A glutamate, negatively charged and set in a loop between an arginine and an asparagine, marks this site, which also includes a helical stretch bearing isoleucine, leucine and valine. The target is a cyanobacterial (Cyanophyceae) protein assigned to a transcriptional family, and the design is an 82-residue helical minibinder. Every structure and binding effect here is computed, and however reasonable it looks, none has been measured.

Target sequence: MQLSQLAESELYNAKSALKTKNSDPIYEARKILSDRSENPPSILELAQQVGVRDRTLRNGFRKLFGTTVIGYLNQQRIQQAETILRTGKLSVAEVANLVGYSHLGHFAAAFKRQVGITPRECLAGKLGSGVRCGGRGGI

Starting binder: QEEAIEEFYRFMKNGGSLSSFRNINFPDRAEAYDFMRELIKEAGGDEELLKEVDRLEEEWEPMILIKALLYRAFRKLKRKLQ

Folding the sequences together gives this model.
């Protein structure tokens, strides 16, 4: 009941507080990539947005999340592709393109590597064994 | 914001590639959600899609999920614009 009366900004702030690890610039960069994986800023632009040098961003991603900036981006693209495929509303080719792949074979290989099943199997409702994306460093 | 909406309508009329659609930047999420609702209404008012917009907004889903829903609504509207 009380939450229905909160201003939009206050609700947004409450969600941000629940993600306390997002106060660090490297965590903020991860959030930006997660939110914009289909059309991400360049690594230089990302570093500028969160107020760090390019080297600091790259080193921070490895230290905190165990992967490169690009590796995280690709993990997010596949995770989001799986979500879209499971709606059953778009074809494999449409999903691959929407999440940023120009070559369907490359998408299918990356998808199977991460999710454990092919995109066609996922579209058909088969369950995968995917690895959680977003890194382990901040948990 | 207004630029993203104009770019989307240009995509609809000219039949651009999915990559050009993917690259449209919607910096204002609230305007993107409102635009989706208007597009769905123009395409026939599919209540299931309208409920999905509300869910995406409430859950703060990644932008690509928003764009995927826009693309679904676009396909319905494109048939009406032809």
């Amino acid at each position: 009941m009380q939450l229905s009366q909160l201003a939009e900004s206050e609700l947004y702030n409450a969600k941000s507080a629940l993600k306390t690890k997002n106060s660090d610039p490297i965590y903020e960069a991860r959030k930006i990539l997660s939110d914009r994986s289909e059309n991400p800023p360049s690594i230089l632009e990302l570093a500028q947005q969160v107020g760090v040098r390019d080297r600091t961003l790259r080193n921070g991603f490895r230290k905190l999340f165990g992967t490169t900036v690009i590796g995280y981006l690709n993990q997010q693209r596949i995770q989001q592709a799986e979500t879209i495929l499971r709606t059953g509303k778009l074809s494999v080719a449409e999903v691959a393109n929407l999440v940023g792949y120009s070559h369907l074979g490359h998408f299918a290989a990356a998808f199977k590597r991460q999710v454990g099943i092919t995109p066609r199997e996922c579209l058909a409702g088969k369950l995968g064994s995917g690895v959680r994306c977003g890194g382990r460093g901040g948990i | 914001q207004e630029e993203a909406i104009e770019e989307f309508y240009r995509f609809m009329k000219n039949g651009g590639s999915l990559s050009s659609f993917r690259n449209i930047n919607f910096p204002d999420r609230a305007e993107a959600y409102d635009f989706m609702r208007e597009l769905i209404k123009e395409a026939g008012g599919d209540e299931e899609l309208l409920k999905e917009v509300d869910r995406l907004e409430e859950e703060w889903e990644p932008m690509i999920l928003i764009k995927a829903l826009l693309y679904r609504a676009f396909r319905k509207l494109k048939r009406k614009l032809q």

Each trial is compared with the parent sequence, meaning the best design up to that point.

## Trial 1: E58D, K67M and Y71I

On this prediction, E58D in binder helix 4, together with K67M and Y71I in helix 5, would make binding weaker. The changes shorten an acid, remove a positive charge and replace an aromatic ring. Neither the starting design nor the variant can be placed reliably on the target, so there are no contacts to explain the difference. The starting design remains the parent sequence.

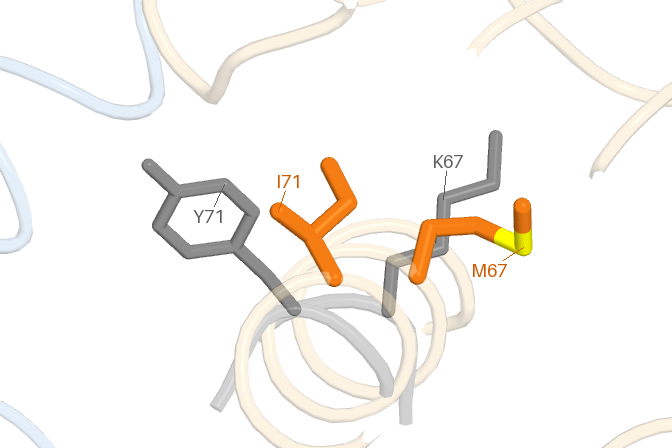
Binder changes Y71I and K67M, with the parent overlaid on the variant's pose and no target residue near enough to draw; close-ups show old side chains in gray, new ones in orange and target residues in blue. Each close-up shows one of several predicted models, with close polar atoms joined by dashes; a bond that most other predictions lack is treated as absent in the text.

## Trial 2: I64V

I64V, in binder helix 5, greatly strengthens predicted binding to the target. The binder now has a well-defined position, with V64 nestled against target E38, Q80, I84, L98 and V99. Valine is branched and hydrophobic like isoleucine but one carbon smaller, which suggests a largely greasy pocket with little room to spare. I64V is carried forward.

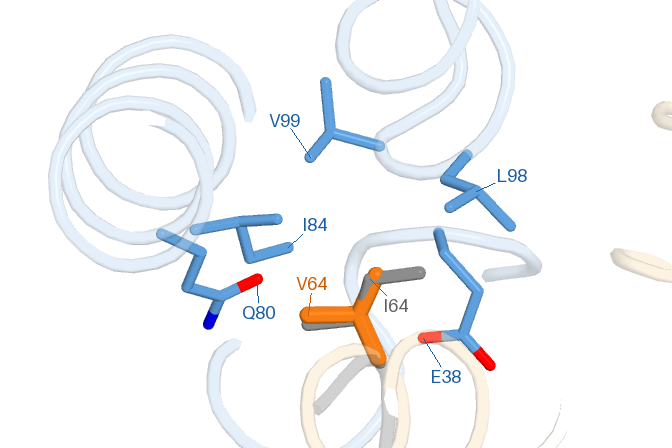
I64V with target E38, Q80, I84, L98 and V99.

## Trial 3: F21M, E59H and E61Y

The modelled interaction between the target and the F21M, E59H, E61Y variant suffers badly, and its placement becomes uncertain. In the parent sequence, F21 in helix 2 rests on target L98, while E59 in helix 4 and E61 in the following loop make no lasting contact. Trading a rigid ring for a flexible methionine could loosen the packing, but the two lost negative charges may also matter. None of the changes is kept.

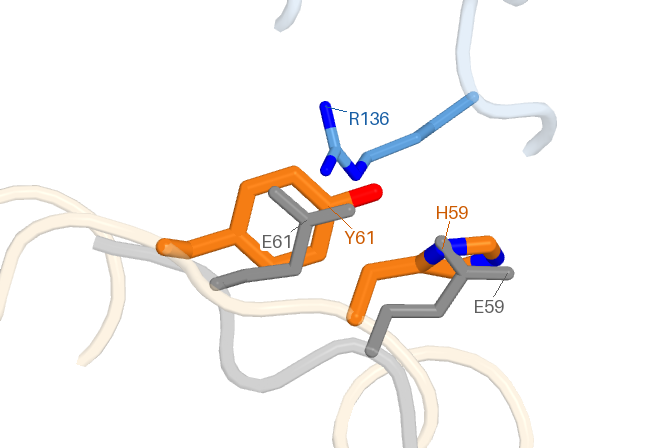
E61Y and E59H near target R136, with the variant overlaid on the parent's pose.

## Trial 4: R75K and L81Q

R75K and L81Q, both in helix 5, are predicted to make binding stronger. Binder R75 forms a salt bridge with target E94 and a hydrogen bond to the backbone of target K89; lysine keeps only the salt bridge. Position 81 stays clear of the target as either residue. Elsewhere, binder R29 gains a salt bridge with target D35, and binder R72 a hydrogen bond to the backbone of target I139. A small readjustment of the interface may account for the gain, though neither change can be credited alone. Both are carried forward.

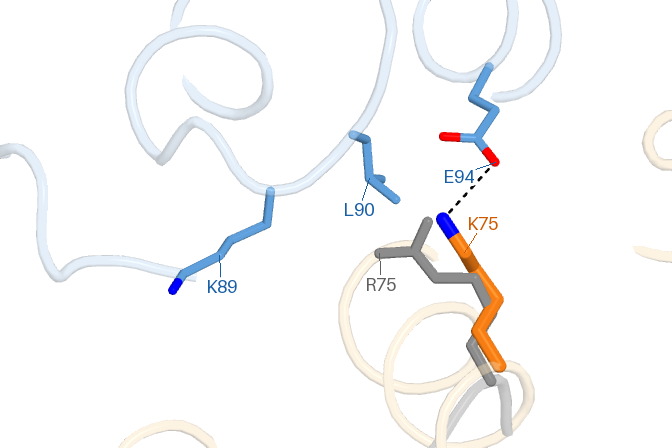
R75K with target K89, L90 and E94.

## Trial 5: V64K

V64K sharply weakens computed binding to the target. Binder V64 sits against target E38, Q80, L98 and V99, whereas the lysine variant finds no dependable position. The nearby glutamate might seem to invite a positive charge, but a long, charged side chain probably fits poorly among the hydrophobic residues beside it. Valine stays.

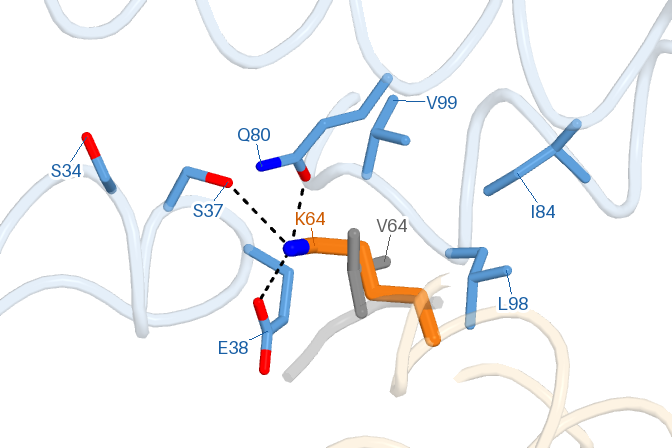
V64K with target S34, S37, E38, Q80, I84, L98 and V99.

## Trial 6: E52V

The predicted interaction between the target and the E52V variant suffers. E52, in binder helix 4, leans on I139, the target's last residue, and valine makes no persistent contact. Binder M63 also loses its packing against target R36. The shorter side chain may fail to reach, though a contact with a chain end is thin evidence, and the lost charge could matter instead. E52 is retained.

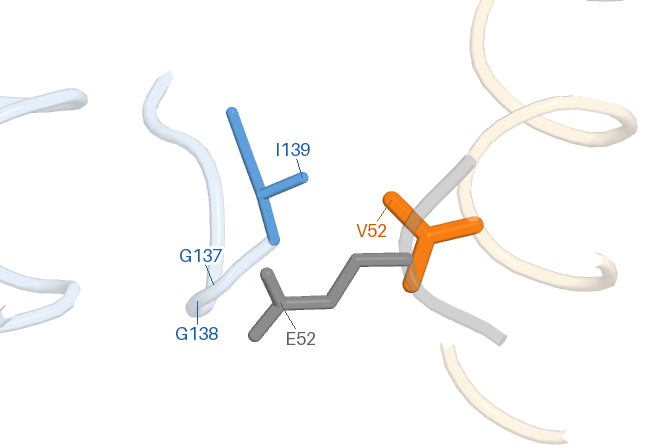
E52V with target G137, G138 and I139.

## Trial 7: V64Y and K75R

On this prediction, V64Y with K75R would make binding much weaker. The parent sequence has V64 in its pocket and K75 paired with target E94; the variant cannot be docked with any certainty. Arginine at 75 was compatible with a defined pose in trial 2, so suspicion falls on the bulky tyrosine, although it is not tested alone. That reading fits the behaviour of isoleucine and lysine at 64, both also larger than valine. Neither change is kept.

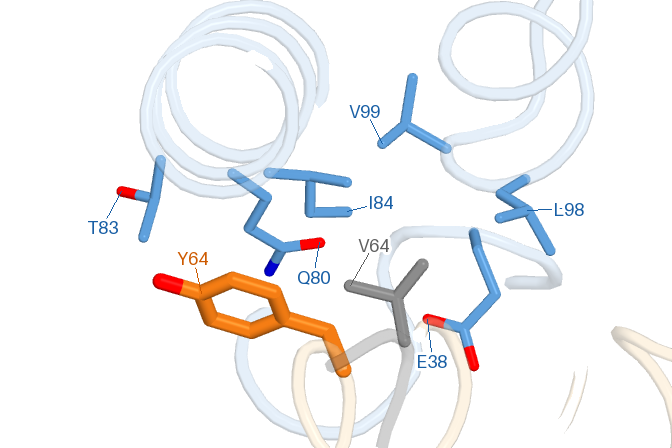
V64Y with target E38, Q80, T83, I84, L98 and V99.

## Trial 8: S20A

S20A leaves predicted binding to the target essentially unchanged. Neither serine nor alanine at this position in binder helix 2 engages the target, so the hydroxyl appears dispensable. Binder M63 loses its contact with target R36, and binder R72 its hydrogen bond to target I139, at no evident cost. The same M63 loss is therefore a poor explanation for trial 6. The parent sequence stays as it is.

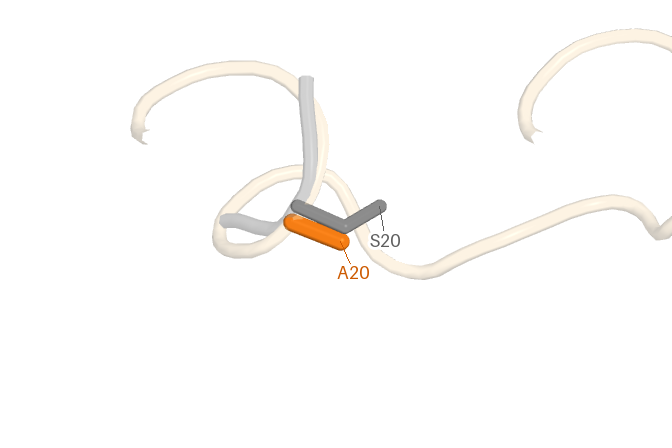
S20A, with no target residue near enough to draw.

## Trial 9: K67Q

The computed interaction between the target and the K67Q variant suffers severely. K67, in binder helix 5, both lies along target E38 and forms a salt bridge with it. Glutamine is polar but shorter and uncharged, and with it the binder no longer settles into a clear pose. Because this change is made alone, it is good evidence that the charge pair helps locate the binder. K67 stays.

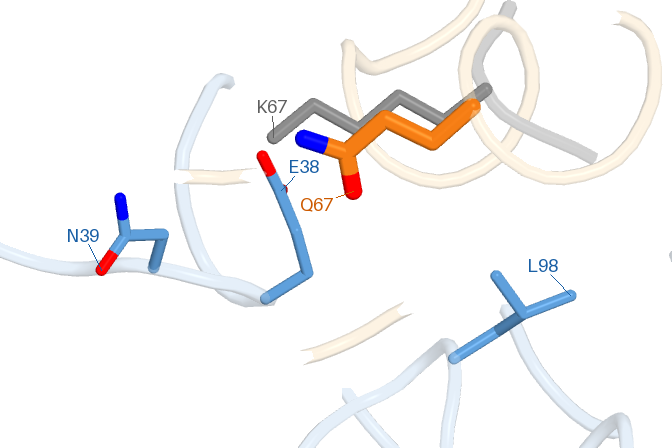
K67Q with target E38, N39 and L98, with the variant overlaid on the parent's pose.

## Trial 10: E52L and E61Y

E52L and E61Y together are expected to make binding much weaker. Leucine at 52, like valine before it, loses the contact with target I139, while position 61 only grazes target D35 as either residue. The binder shifts: its M63 comes away from target R36 and E38, and its R72 loses the hydrogen bond to target I139. Both hydrophobic replacements at 52 accompany a setback, but E61Y also appeared in trial 3, so the blame cannot be divided. Both glutamates are retained.

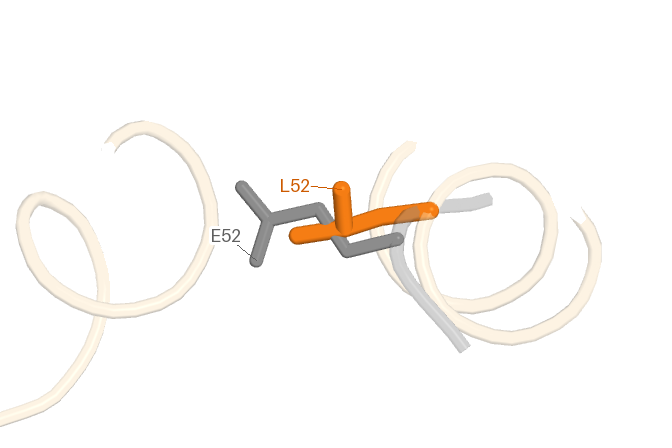
E52L, with the parent overlaid on the variant's pose and no target residue near enough to draw.

## Trial 11: A68L

A68L greatly weakens modelled binding to the target. A68 lies one turn along binder helix 5 from V64, with its methyl group against target I84. With leucine there, the binder has no trustworthy placement. The helix probably passes too close to accommodate a larger side chain, even a hydrophobic one. Alanine stays.

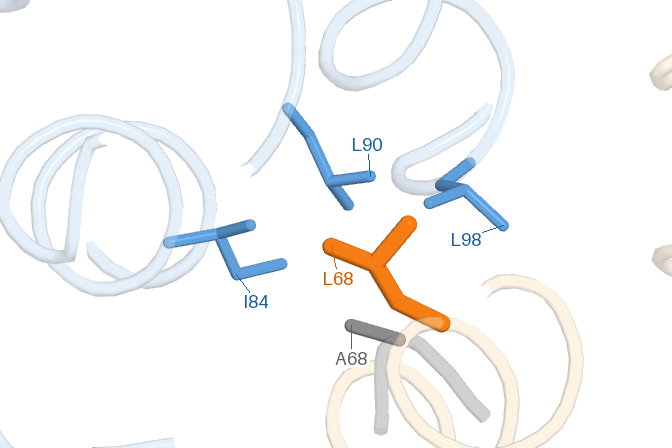
A68L with target I84, L90 and L98, with the variant overlaid on the parent's pose.

## Trial 12: M63N

The predicted interaction between the target and the M63N variant suffers heavily, leaving the pose unresolved. M63, at the start of binder helix 5, makes a backbone-to-backbone hydrogen bond with target D35 and lays its side chain against target R36 and E38. Asparagine has the same backbone groups, so the likelier problem is its short, polar side chain, which is less able to cover the carbon stretches of those charged residues and less favorable in a helix. M63 is retained.

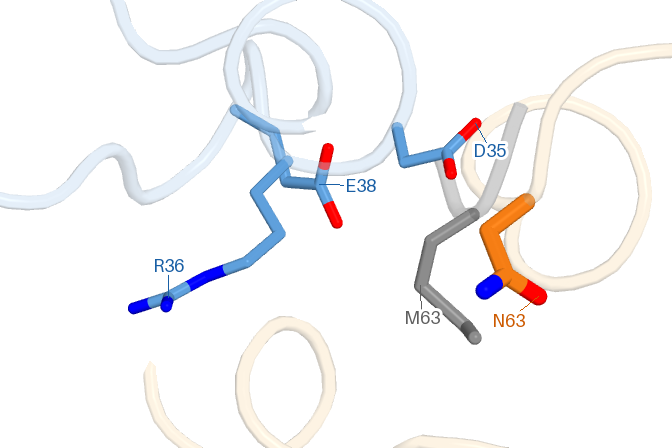
M63N with target D35, R36 and E38.

## Trial 13: G16D and N25E

On this prediction, G16D and N25E, both in binder loops, would make binding stronger. Position 16 has no stable contact before or after. Binder N25 hydrogen-bonds to target R36, whereas E25 bonds to target N39, and binder R72 loses its bond to target I139. Added negative charge near the target's arginine could help, but an exchange of hydrogen bonds does not clearly explain the gain, and the changes are not separated. Both are carried forward.

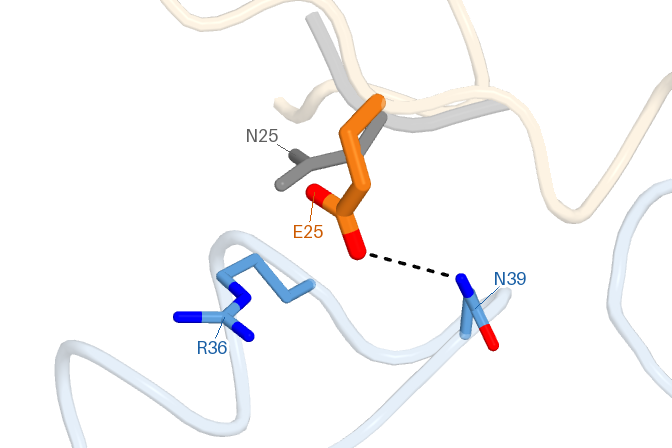
N25E with target R36 and N39.

## Trial 14: Y9L

Y9L has no appreciable effect on computed binding to the target. Position 9, in binder helix 1, stays out of the interface with either side chain. The hydrogen bond from binder E25 to target N39 disappears without a penalty, which suggests that this particular bond contributes little. The parent sequence keeps Y9.

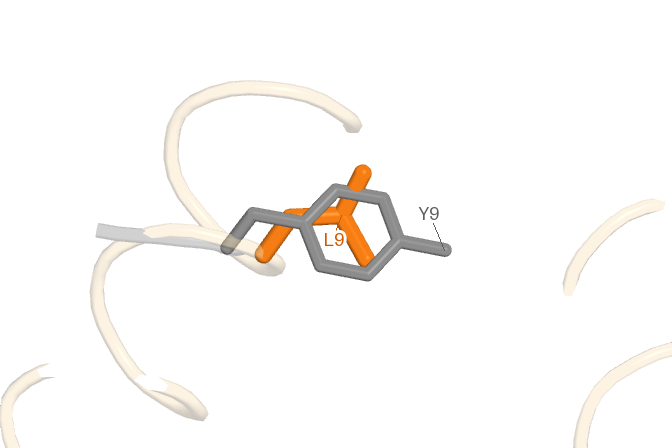
Y9L, with no target residue near enough to draw.

## Trial 15: N23K, W60G and L65F

The modelled interaction between the target and the N23K, W60G, L65F variant benefits. In helix 5, L65 touches target T83 and I84, and phenylalanine extends that packing to Q80. In helix 2, N23 rests on target N39 and bonds to it through its backbone, while K23 only brushes it. Loop position 60 makes no lasting contact either way.

Nearby, binder P62 moves from target Q80 to D35, binder V64 loses contact with target L98, and binder R22 loses a hydrogen bond to target N97. The broader ring at 65 is a plausible source of the gain, as is a more flexible loop at 60, but neither is isolated. All three changes are carried forward.

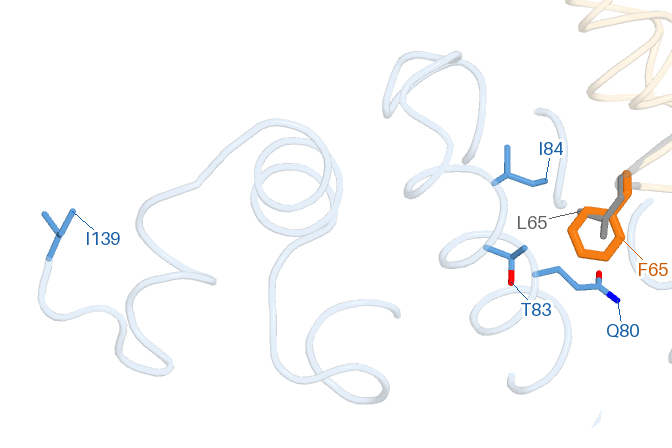
L65F with target Q80, T83, I84 and I139.

## Trial 16: S19T, R29K and K76A

S19T, R29K and K76A together are predicted to make binding about the same. T19, in helix 2, keeps serine's backbone hydrogen bond to target N97 and adds a side-chain bond. In helix 3, K29 forms a salt bridge with target D35, which R29 only skims in the parent sequence. Position 76 in helix 5 remains uninvolved, and binder V64 loses contact with target I84. The new polar bonds may be offset by that lost packing or by the cost of displacing water. The changes are not kept.

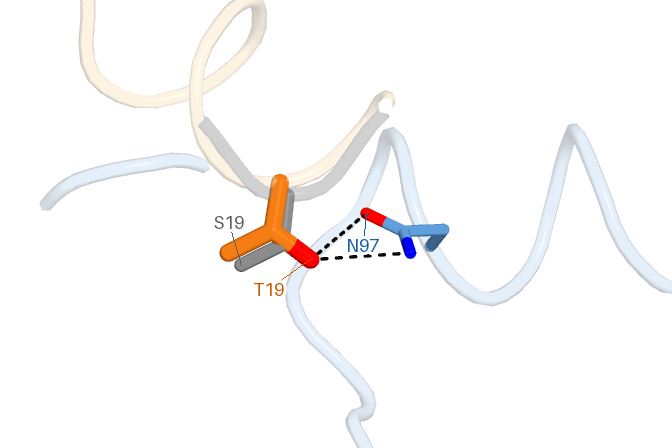
S19T with target N97.

## What the target wants

The best design overall comes from trial 15 and carries G16D, N23K, N25E, W60G, I64V, L65F, R75K and L81Q. Its interface is modelled with confidence, and its predicted binding is far stronger than that of the starting design.

Final binder: QEEAIEEFYRFMKNGDSLSSFRKIEFPDRAEAYDFMRELIKEAGGDEELLKEVDRLEEEGEPMVFIKALLYRAFKKLKRKQQ

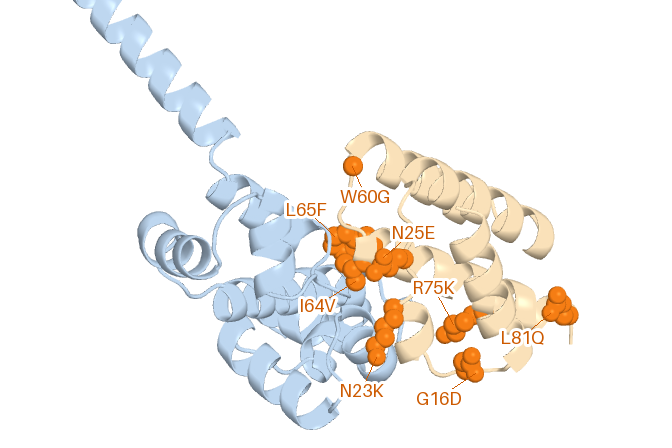
The final complex, with the target in pale blue, the binder in pale orange and side chains that differ from the start as orange spheres.

The predictions favor a closely fitted binder helix 5. Position 64 suits a small, branched hydrophobic side chain against target E38, Q80, I84 and V99, and position 68 suits alanine against target I84. There is room for a ring at 65, over target Q80, T83 and I84. Target E38 is well served by a long, nonpolar side chain at binder 63 and a positive one at 67. Farther along, binder Y71 covers target L90 and hydrogen-bonds to target E94, which also pairs with binder K75.

Helix 2 supplies the other side of the interface, though its contacts are less directly tested. Binder L18 and F21 cover target L98, S19 bonds to target N97, and R22 bonds to the backbone of target E38 and N97. In the following loop, binder E25 forms a salt bridge with target R36. Binder R72 packs against target K89 and L90, but its like charge beside K89 is a possible liability that no trial probes.

The predictions argue against extra bulk at binder 64 or 68, a charge at 64, a short polar residue at 63, a neutral one at 67 and hydrophobic replacements at 52. They favor preserving the snug packing and the charge pair with target E38 over simply adding polar bonds at the rim.